# Mutating a minibinder against a Leptospiraceae cell division protein

The target is a cell division protein from Leptospiraceae, possibly just one domain of it.

Target sequence: MTKKATVSHKPARNLTEYGAISTVLGKETSFSGILNFRKPLEISGQFQGEIESEGFLLISEGAKVKANIKAGTVIVGGEITGNVIATQRLEMLPSGKVNGNIKTAKLQIADGVVFEGNCEMILPNKD

Its binding site is a set of β-strands and adjoining loops, and the binder is a 63-residue miniprotein.

Starting design: SNYDVYVEVDDDGNVWIYVIDKDDPDDYLILRPEGVTPENFDLDDYLRQLDPDRTFVQKPLKQ

Modelled complex:
């Protein structure tokens, strides 16, 4: 019997540059398919498929995501299998794991990260 | 915030779910769950996984 996950409306992070998390796919959530969103979203559970956004995506510790991801900012504390395009910034927290290729304008990697794949940097527009 | 929920079926039979904040059109989710058809789809179950405490009002999309 699977207990229902609770979606939190309260901010999960204190960093003002990210804004408040608008939606949380909780630890007991399992979704397969396509997800599109704009406001900050956190995934704590299991996800498979494709994610597309221009906004902020947090993959929190414990999350398992098998997806191709495109977003503005991606923060990785959980596990991702697939390709990640973070047009503005990709940050990998110490618990983060990525198996796949990444493409981003700015890459921040903490100690303890596990990454396997290729990295391509997006060159900034000079305008 | 209260949300409007719209369900659309595309030409290939895929079910698309649009969850849009009434007061902020940029606060939206668009979902296409895999393996879901109009006949086997349980909208309330999907919405409870995403936001179990929210109140949703389902509206059809304009054709």
């Amino acid at each position: 019997m699977t207990k229902k996950a609770t979606v939190s409306h309260k901010p999960a992070r204190n960093l003002t540059e990210y804004g408040a998390i608008s939606t949380v796919l909780g630890k007991e959530t399992s979704f397969s398919g396509i997800l599109n969103f704009r406001k900050p979203l956190e995934i704590s559970g299991q996800f498979q498929g494709e994610i597309e956004s221009e906004g902020f995506l947090l993959i929190s510790e414990g999350a398992k995501v098998k997806a191709n991801i495109k977003a503005g900012t991606v923060i990785v504390g959980g596990e991702i299998t697939g390709n990640v395009i973070a047009t503005q910034r990709l940050e990998m927290l110490p618990s983060g794991k990525v198996n796949g290729n990444i493409k981003t304008a700015k890459l921040q990697i903490a100690d303890g990260v596990v990454f396997e794949g290729n990295c391509e940097m997006i060159l900034p527009n000079k305008d | 915030s209260n949300y409007d929920v719209y369900v659309e079926v595309d030409d290939d039979g895929n079910v698309w779910i649009y969850v849009i904040d009434k007061d902020d059109p940029d606060d939206y989710l668009i979902l296409r769950p895999e393996g879901v058809t109009p006949e086997n789809f349980d909208l309330d179950d999907y919405l409870r996984q995403l936001d179990p405490d929210r109140t949703f009002v389902q509206k059809p999309l304009k054709q």

The binder's third strand and the following loop pair, backbone to backbone, with target Ser32, Ile34 and Asn36. Binder Leu31, Pro33 and Tyr46 gather around target Phe31, while binder Asp24 and Asp26 form salt bridges with target Lys39 and Arg38, respectively. All structures and outcomes here are computed, and none has been checked by experiment.

## Mutant 1: D26E, D27E

Introducing D26E and D27E is predicted to be severely damaging. In the starting binder, Asp26 pairs with target Arg38, while Asp27 hydrogen-bonds to target Ser22 and rests against Lys39. Glutamate keeps the charge but adds a methylene, and no reliable binding mode remains. Reach may matter at one or both positions.

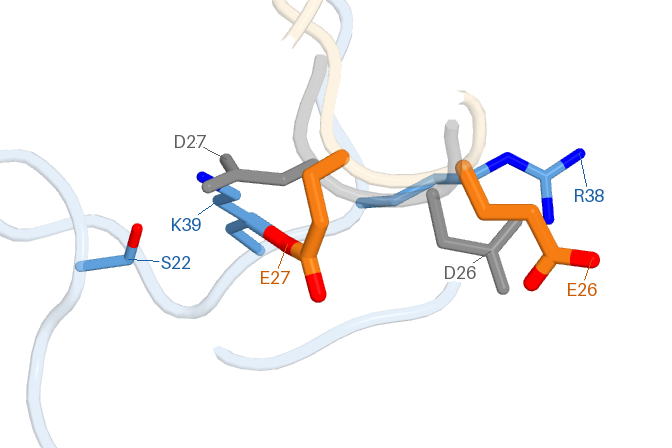
D26E and D27E, with old side chains in gray, new ones in orange, and target Ser22, Arg38 and Lys39 in blue. Dashes in these pictures mark polar contacts in a single prediction; the discussion ignores those that don't recur across predictions.

## Mutant 2: D21N

D21N is computed to be favorable and gives the best design so far. Neither aspartate nor asparagine at this position in the binder's second strand holds a steady contact with the target. A negative charge disappears and the binder shifts, but direct contacts do not explain the gain.

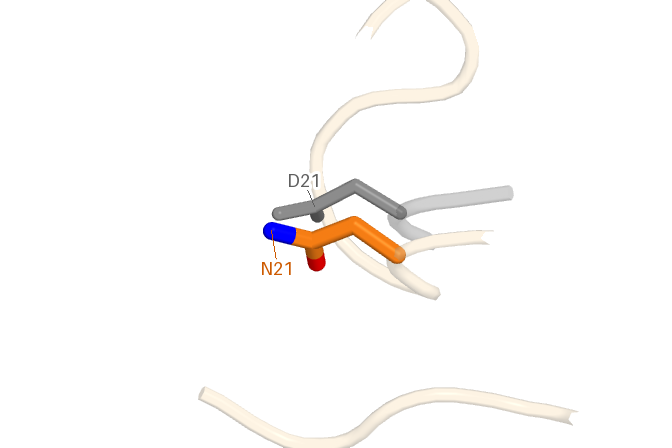
D21N, with no target residue near enough to draw.

## Mutant 3: Y3Q, D27T

With Y3Q and D27T, the modelled interface deteriorates sharply. Binder Tyr3 only grazes target Ser22, whereas Asp27 hydrogen-bonds to it, and the mutant has no dependable placement. Trading the carboxylate for a neutral, branched threonine seems the likelier cause, though the mutations are not separated.

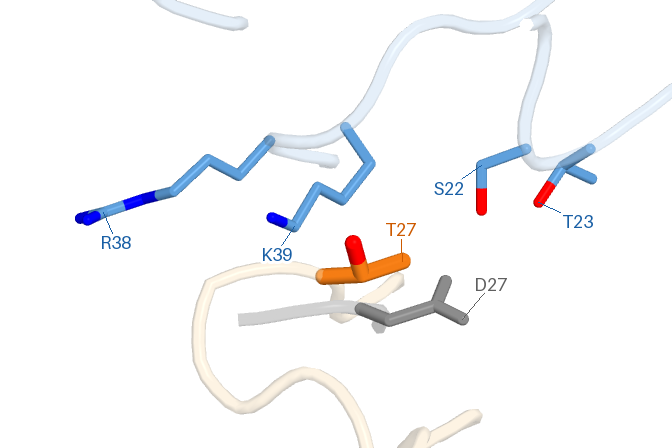
D27T laid onto the earlier pose, with target Ser22, Thr23, Arg38 and Lys39.

## Mutant 4: P33I

P33I is computed to be strongly unfavorable. Binder Pro33 ends the pairing strand with its ring against target Phe31. Isoleucine is also hydrophobic, yet no convincing complex forms, suggesting that proline's compact shape or backbone restraint is what counts.

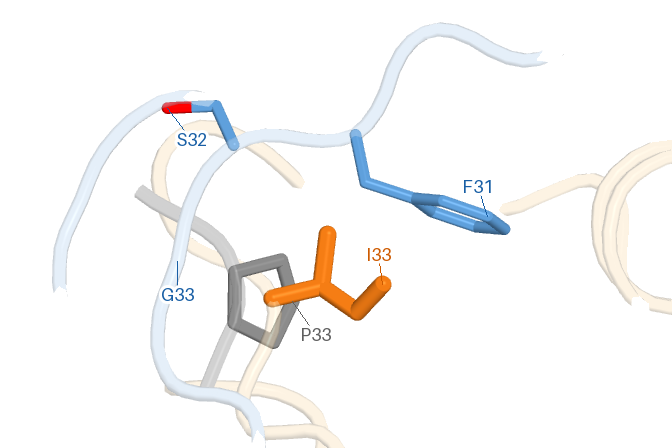
P33I beside target Phe31, Ser32 and Gly33.

## Mutant 5: D26L, P33T, D53E

Together, D26L, P33T and D53E are predicted to be highly damaging. The binder gives up its salt bridge to target Arg38 and its proline against target Phe31, and cannot be placed reliably. Binder Asp53 only brushes target Ser8 beforehand. Given P33I, losing the proline could be enough.

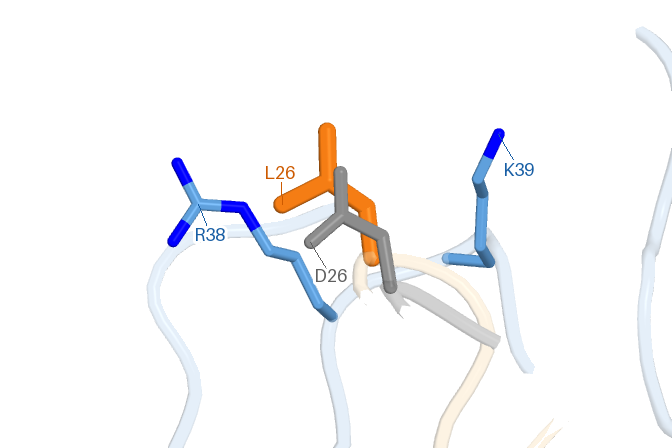
D26L near target Arg38 and Lys39.

## Mutant 6: D27Y, D53L

D27Y with D53L makes the modelled interface deteriorate greatly. In a shifted pose, binder Tyr27 still touches target Ser22 and Lys39, hydrogen-bonding to the Ser22 backbone, while binder Leu53 finds no steady partner. The ring may be awkwardly bulky, but these contacts hardly explain so large a loss.

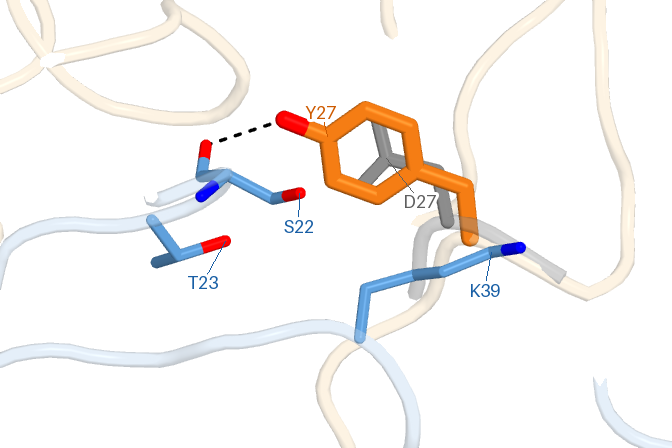
D27Y with target Ser22, Thr23 and Lys39, the old binder laid onto the new pose.

## Mutant 7: R32K, N40Q, L50K

The combination of R32K, N40Q and L50K is computed to be unfavorable. Binder Lys32 preserves the backbone pairing with target Ile34, and position 40 stays out of contact. In the best design so far, the helix residue Leu50 meets target Phe31 and makes a backbone hydrogen bond to target Thr29. Lysine lies against target Glu28 instead, and binder Gln49 also loses its bond to Thr29. Disturbing the helix may outweigh new contacts with target Ile21 and Thr23.

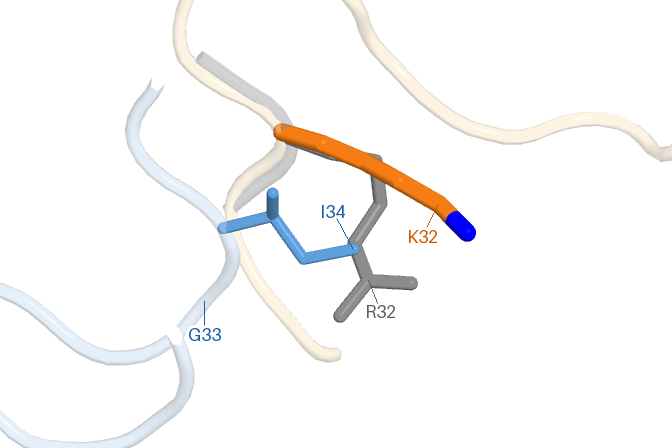
R32K alongside target Gly33 and Ile34.

## Mutant 8: L31Y, L50Q, D53P

L31Y, L50Q and D53P are predicted to be damaging. Binder Leu31 contacts target Phe31 and Leu35; tyrosine keeps Phe31 but leaves Leu35 for Gly33 and a hydrogen bond to the Ser32 backbone. Binder Gln50 and Pro53 have no steady partners, while Tyr46 loses target Phe31 and Gln49 its bond to target Thr29. Binder Leu29 and Phe56 pick up hydrophobic contacts, apparently without making up the difference.

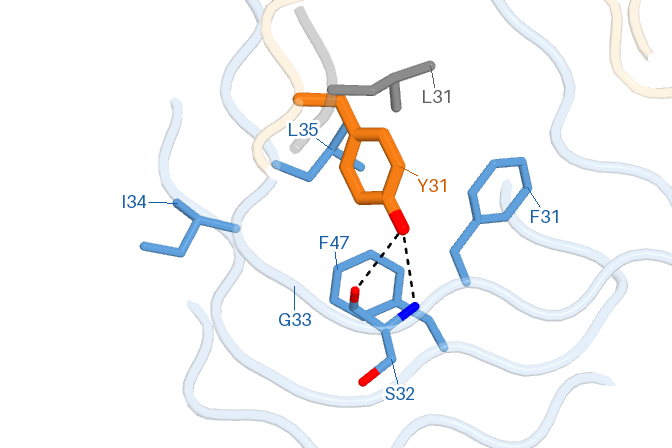
L31Y among target Phe31, Ser32, Gly33, Ile34, Leu35 and Phe47.

## Mutant 9: D24S, L31V, Q58E

After D24S, L31V and Q58E, the modelled interface deteriorates badly, leaving no credible pose. Serine cannot reproduce the salt bridge from binder Asp24 to target Lys39, and valine may be too short to span target Phe31 and Leu35. Either seems a likelier cause than replacing binder Gln58, which has no steady target contact.

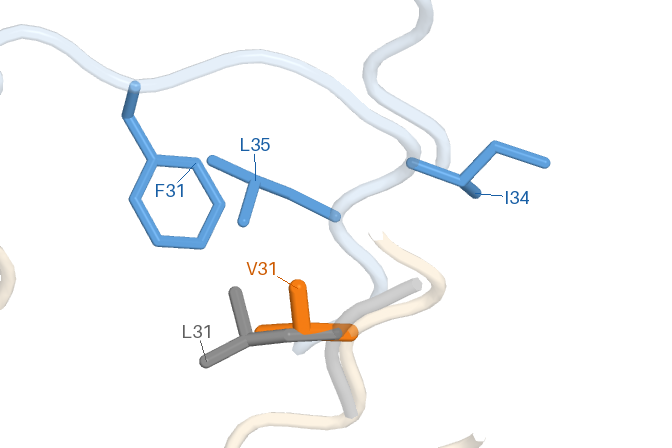
L31V with target Phe31, Ile34 and Leu35.

## Mutant 10: L31I, L50Y

L31I plus L50Y is computed to be unfavorable. Binder Ile31 retains target Phe31 but loses Leu35, and binder Tyr50 exchanges target Thr29 and Phe31 for Leu25. Hydrogen bonds from binder Asp27 and Gln49 also go, although Tyr28 gains target Asn36. Shape seems to matter beyond hydrophobicity.

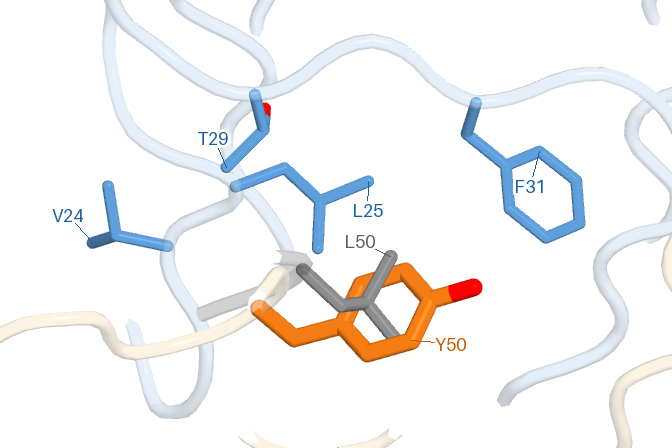
L50Y near target Val24, Leu25, Thr29 and Phe31.

## Mutant 11: E34D, L50I, D51G

E34D, L50I and D51G are predicted to be advantageous, and all are carried forward. Binder Asp34 keeps glutamate's contacts with target Ser32 and adds a hydrogen bond to the Gly33 backbone. Binder Ile50 and Gly51 make no steady contacts, Leu29 moves from target Thr23 to Leu35, and Asp27 loses its bond to target Ser22. The shorter acid plausibly fits the strand edge better, though its effect is not isolated.

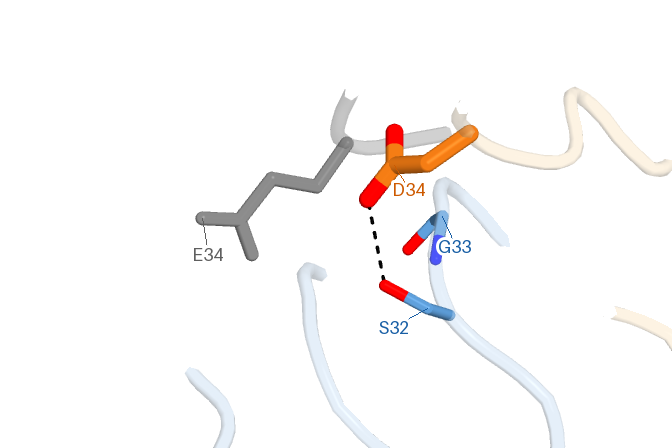
E34D beside target Ser32 and Gly33.

## Mutant 12: R32P, L47Y

R32P with L47Y is computed to be very unfavorable, and no trustworthy complex emerges. Binder Arg32 pairs through its backbone with target Ile34. Proline lacks an amide hydrogen and distorts strands, so it probably breaks that pairing. Binder Leu47 only skims target Val7, but a tyrosine there could also disturb the helix.

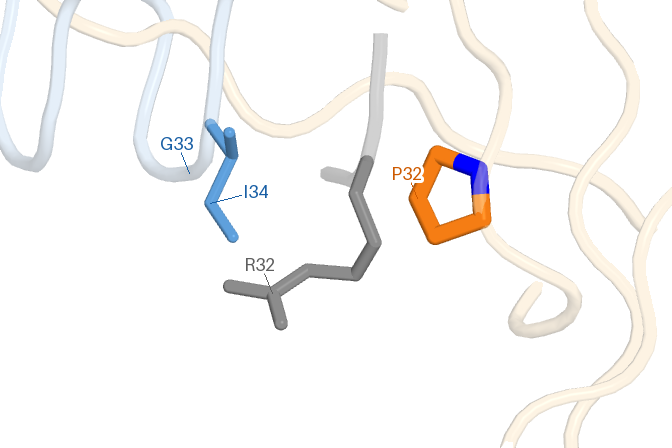
R32P laid onto the earlier pose, with target Gly33 and Ile34.

## Mutant 13: N2E, K59H

With N2E and K59H, the modelled interface improves, making this the best design so far. Binder Asn2 lightly touches target Val7 and His9, and neither new residue has a steady partner. As the pose shifts, binder Asp27 and Arg54 regain hydrogen bonds to target Ser22, while binder Leu29 leaves target Leu35. The benefit appears indirect.

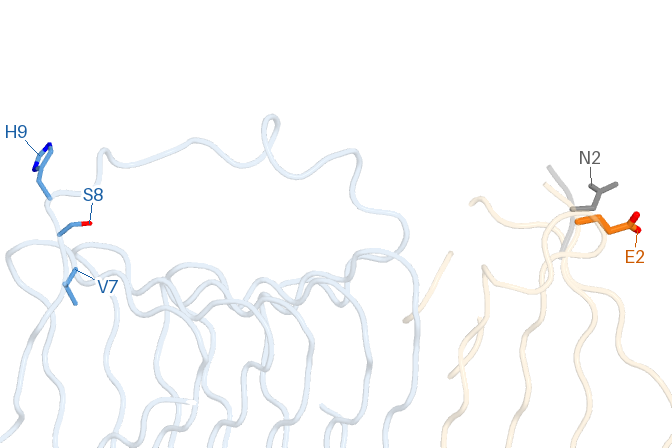
N2E with target Val7, Ser8 and His9.

## Mutant 14: L31F, R54L

L31F and R54L are predicted to be severely damaging. The new phenylalanine still reaches target Phe31 and Leu35, but leucine cannot replace the hydrogen bonds from binder Arg54 to target Ser22 and Thr23. The binder's helix loses packing against target Thr29 and Leu25, while its first strand engages the target's N-terminal segment. Either the added bulk or the missing arginine could drive this shift.

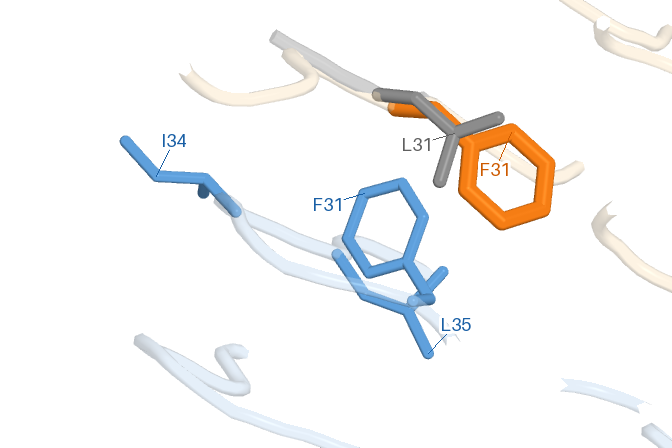
L31F with target Phe31, Ile34 and Leu35, the old binder laid onto the new pose.

## Mutant 15: D26E, F56Y

D26E with F56Y is computed to be favorable, and both are kept. Binder Glu26 lies along target Arg38 without the former salt bridge, and position 56 has no steady contact before or after, so the contacts leave the gain unexplained. The result does cast suspicion on D27E in mutant 1, although the background differs.

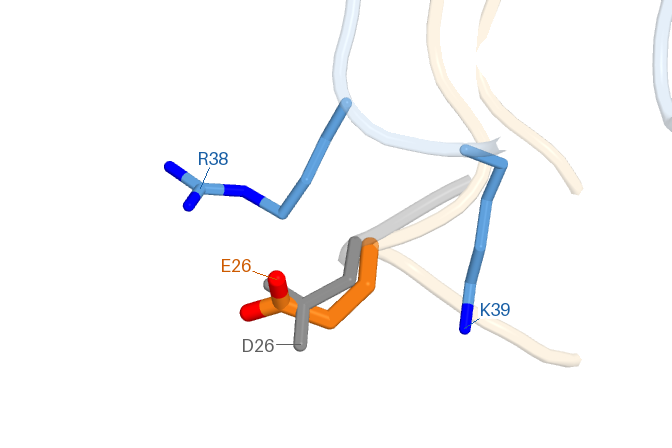
D26E next to target Arg38 and Lys39.

## Mutant 16: I30V

I30V is predicted to be tolerated, with essentially no change, and is not adopted. Valine loses isoleucine's packing against target Asn36 but keeps the backbone hydrogen bond, which is probably this position's main contribution.

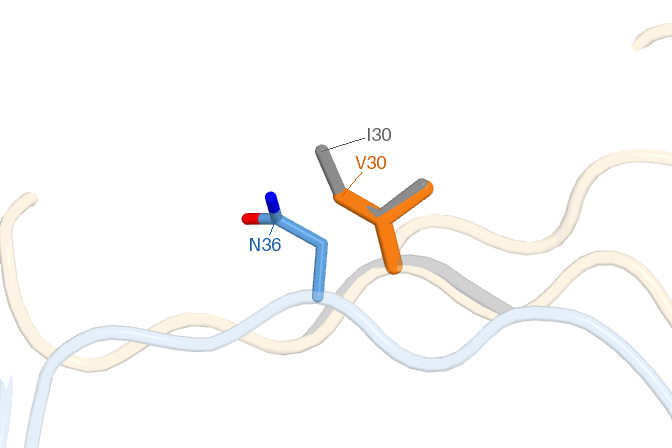
I30V opposite target Asn36.

## Mutant 17: R32K, Q49N, R54G

Under R32K, Q49N and R54G, the modelled interface deteriorates. Binder Lys32 still pairs with target Ile34, but in a different pose. The shorter Asn49 loses glutamine's contacts with target Thr29 and Ser30, and binder Gly54 merely brushes target Val24 instead of bonding to Ser22 and Thr23. The longer polar side chains may help orient the binder.

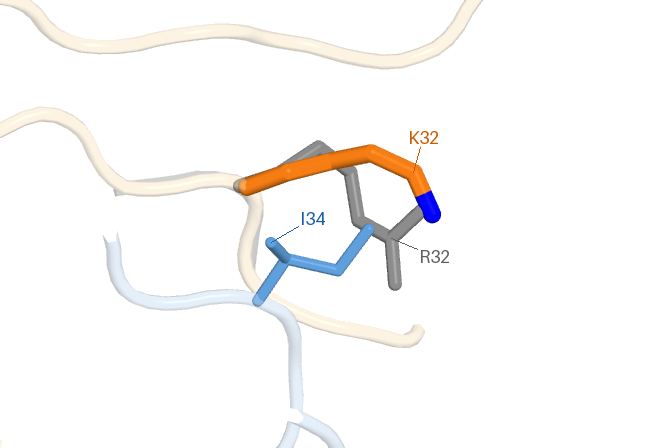
R32K with target Ile34, the old binder laid onto the new pose.

## Mutant 18: D27E, D34A, Q49V

D27E, D34A and Q49V are computed to be strongly unfavorable. Binder Glu27 meets target Phe37 instead of Ser22 and Lys39, and binder Val49 loses target Thr29 and Ser30. Binder Ala34 pairs with target Ser30 rather than Ser32, suggesting that the strand slips out of register when these side-chain hydrogen bonds go.

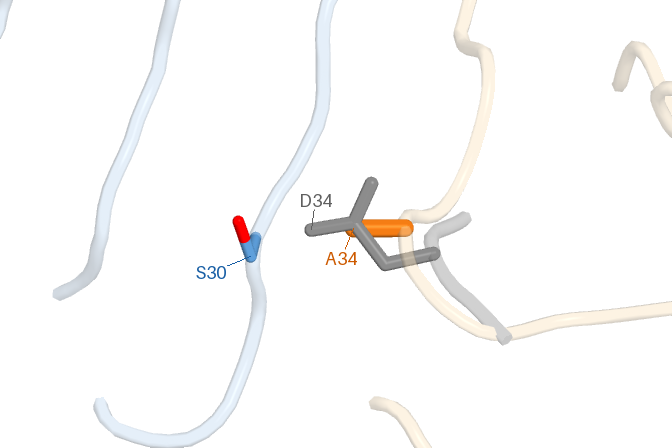
D34A with target Ser30, the old binder laid onto the new pose.

## What the target wants from a binder

The best design overall is mutant 15, which carries N2E, D21N, D26E, E34D, L50I, D51G, F56Y and K59H. Its interface is confidently modelled and predicted to be far better than the starting one.

Final design: SEYDVYVEVDDDGNVWIYVINKDDPEDYLILRPDGVTPENFDLDDYLRQIGPDRTYVQHPLKQ

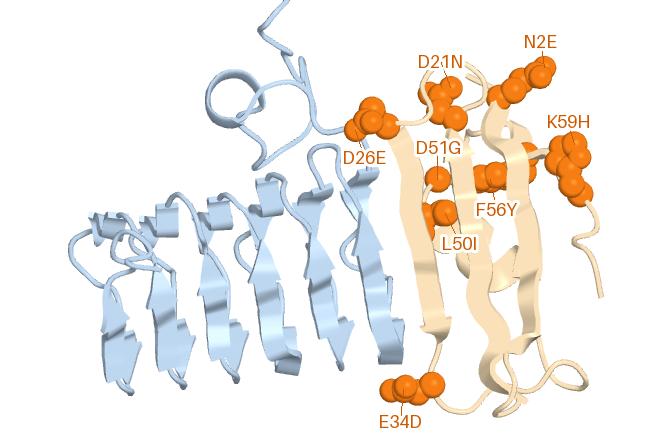
The final complex, with the target pale blue, the binder pale orange and side chains that differ from the start as orange spheres.

The predictions favor a binder whose positions 30, 32 and 34 pair through the backbone with target Asn36, Ile34 and Ser32, with aspartate at 34 adding side-chain hydrogen bonds. Beside that strand they favor closely fitted hydrophobic residues: binder Leu31 across target Phe31 and Leu35, binder Pro33 and Tyr46 against target Phe31, Tyr28 on target Phe37, and Ile50 on target Leu25.

Around this core, the preferred binder presents acidic residues at 24 and 26 to target Lys39 and Arg38, a short Asp27 to target Ser22, Gln49 to target Thr29 and Ser30, and Arg54 to target Ser22 and Thr23. Positions without direct contacts also seem to matter, perhaps by adjusting the pose.

The predictions argue most directly against replacing binder Pro33. On the evidence of combined mutations, they also disfavor proline at 32, reshaping Leu31 or Asp27, and shortening the polar side chains at 49 and 54.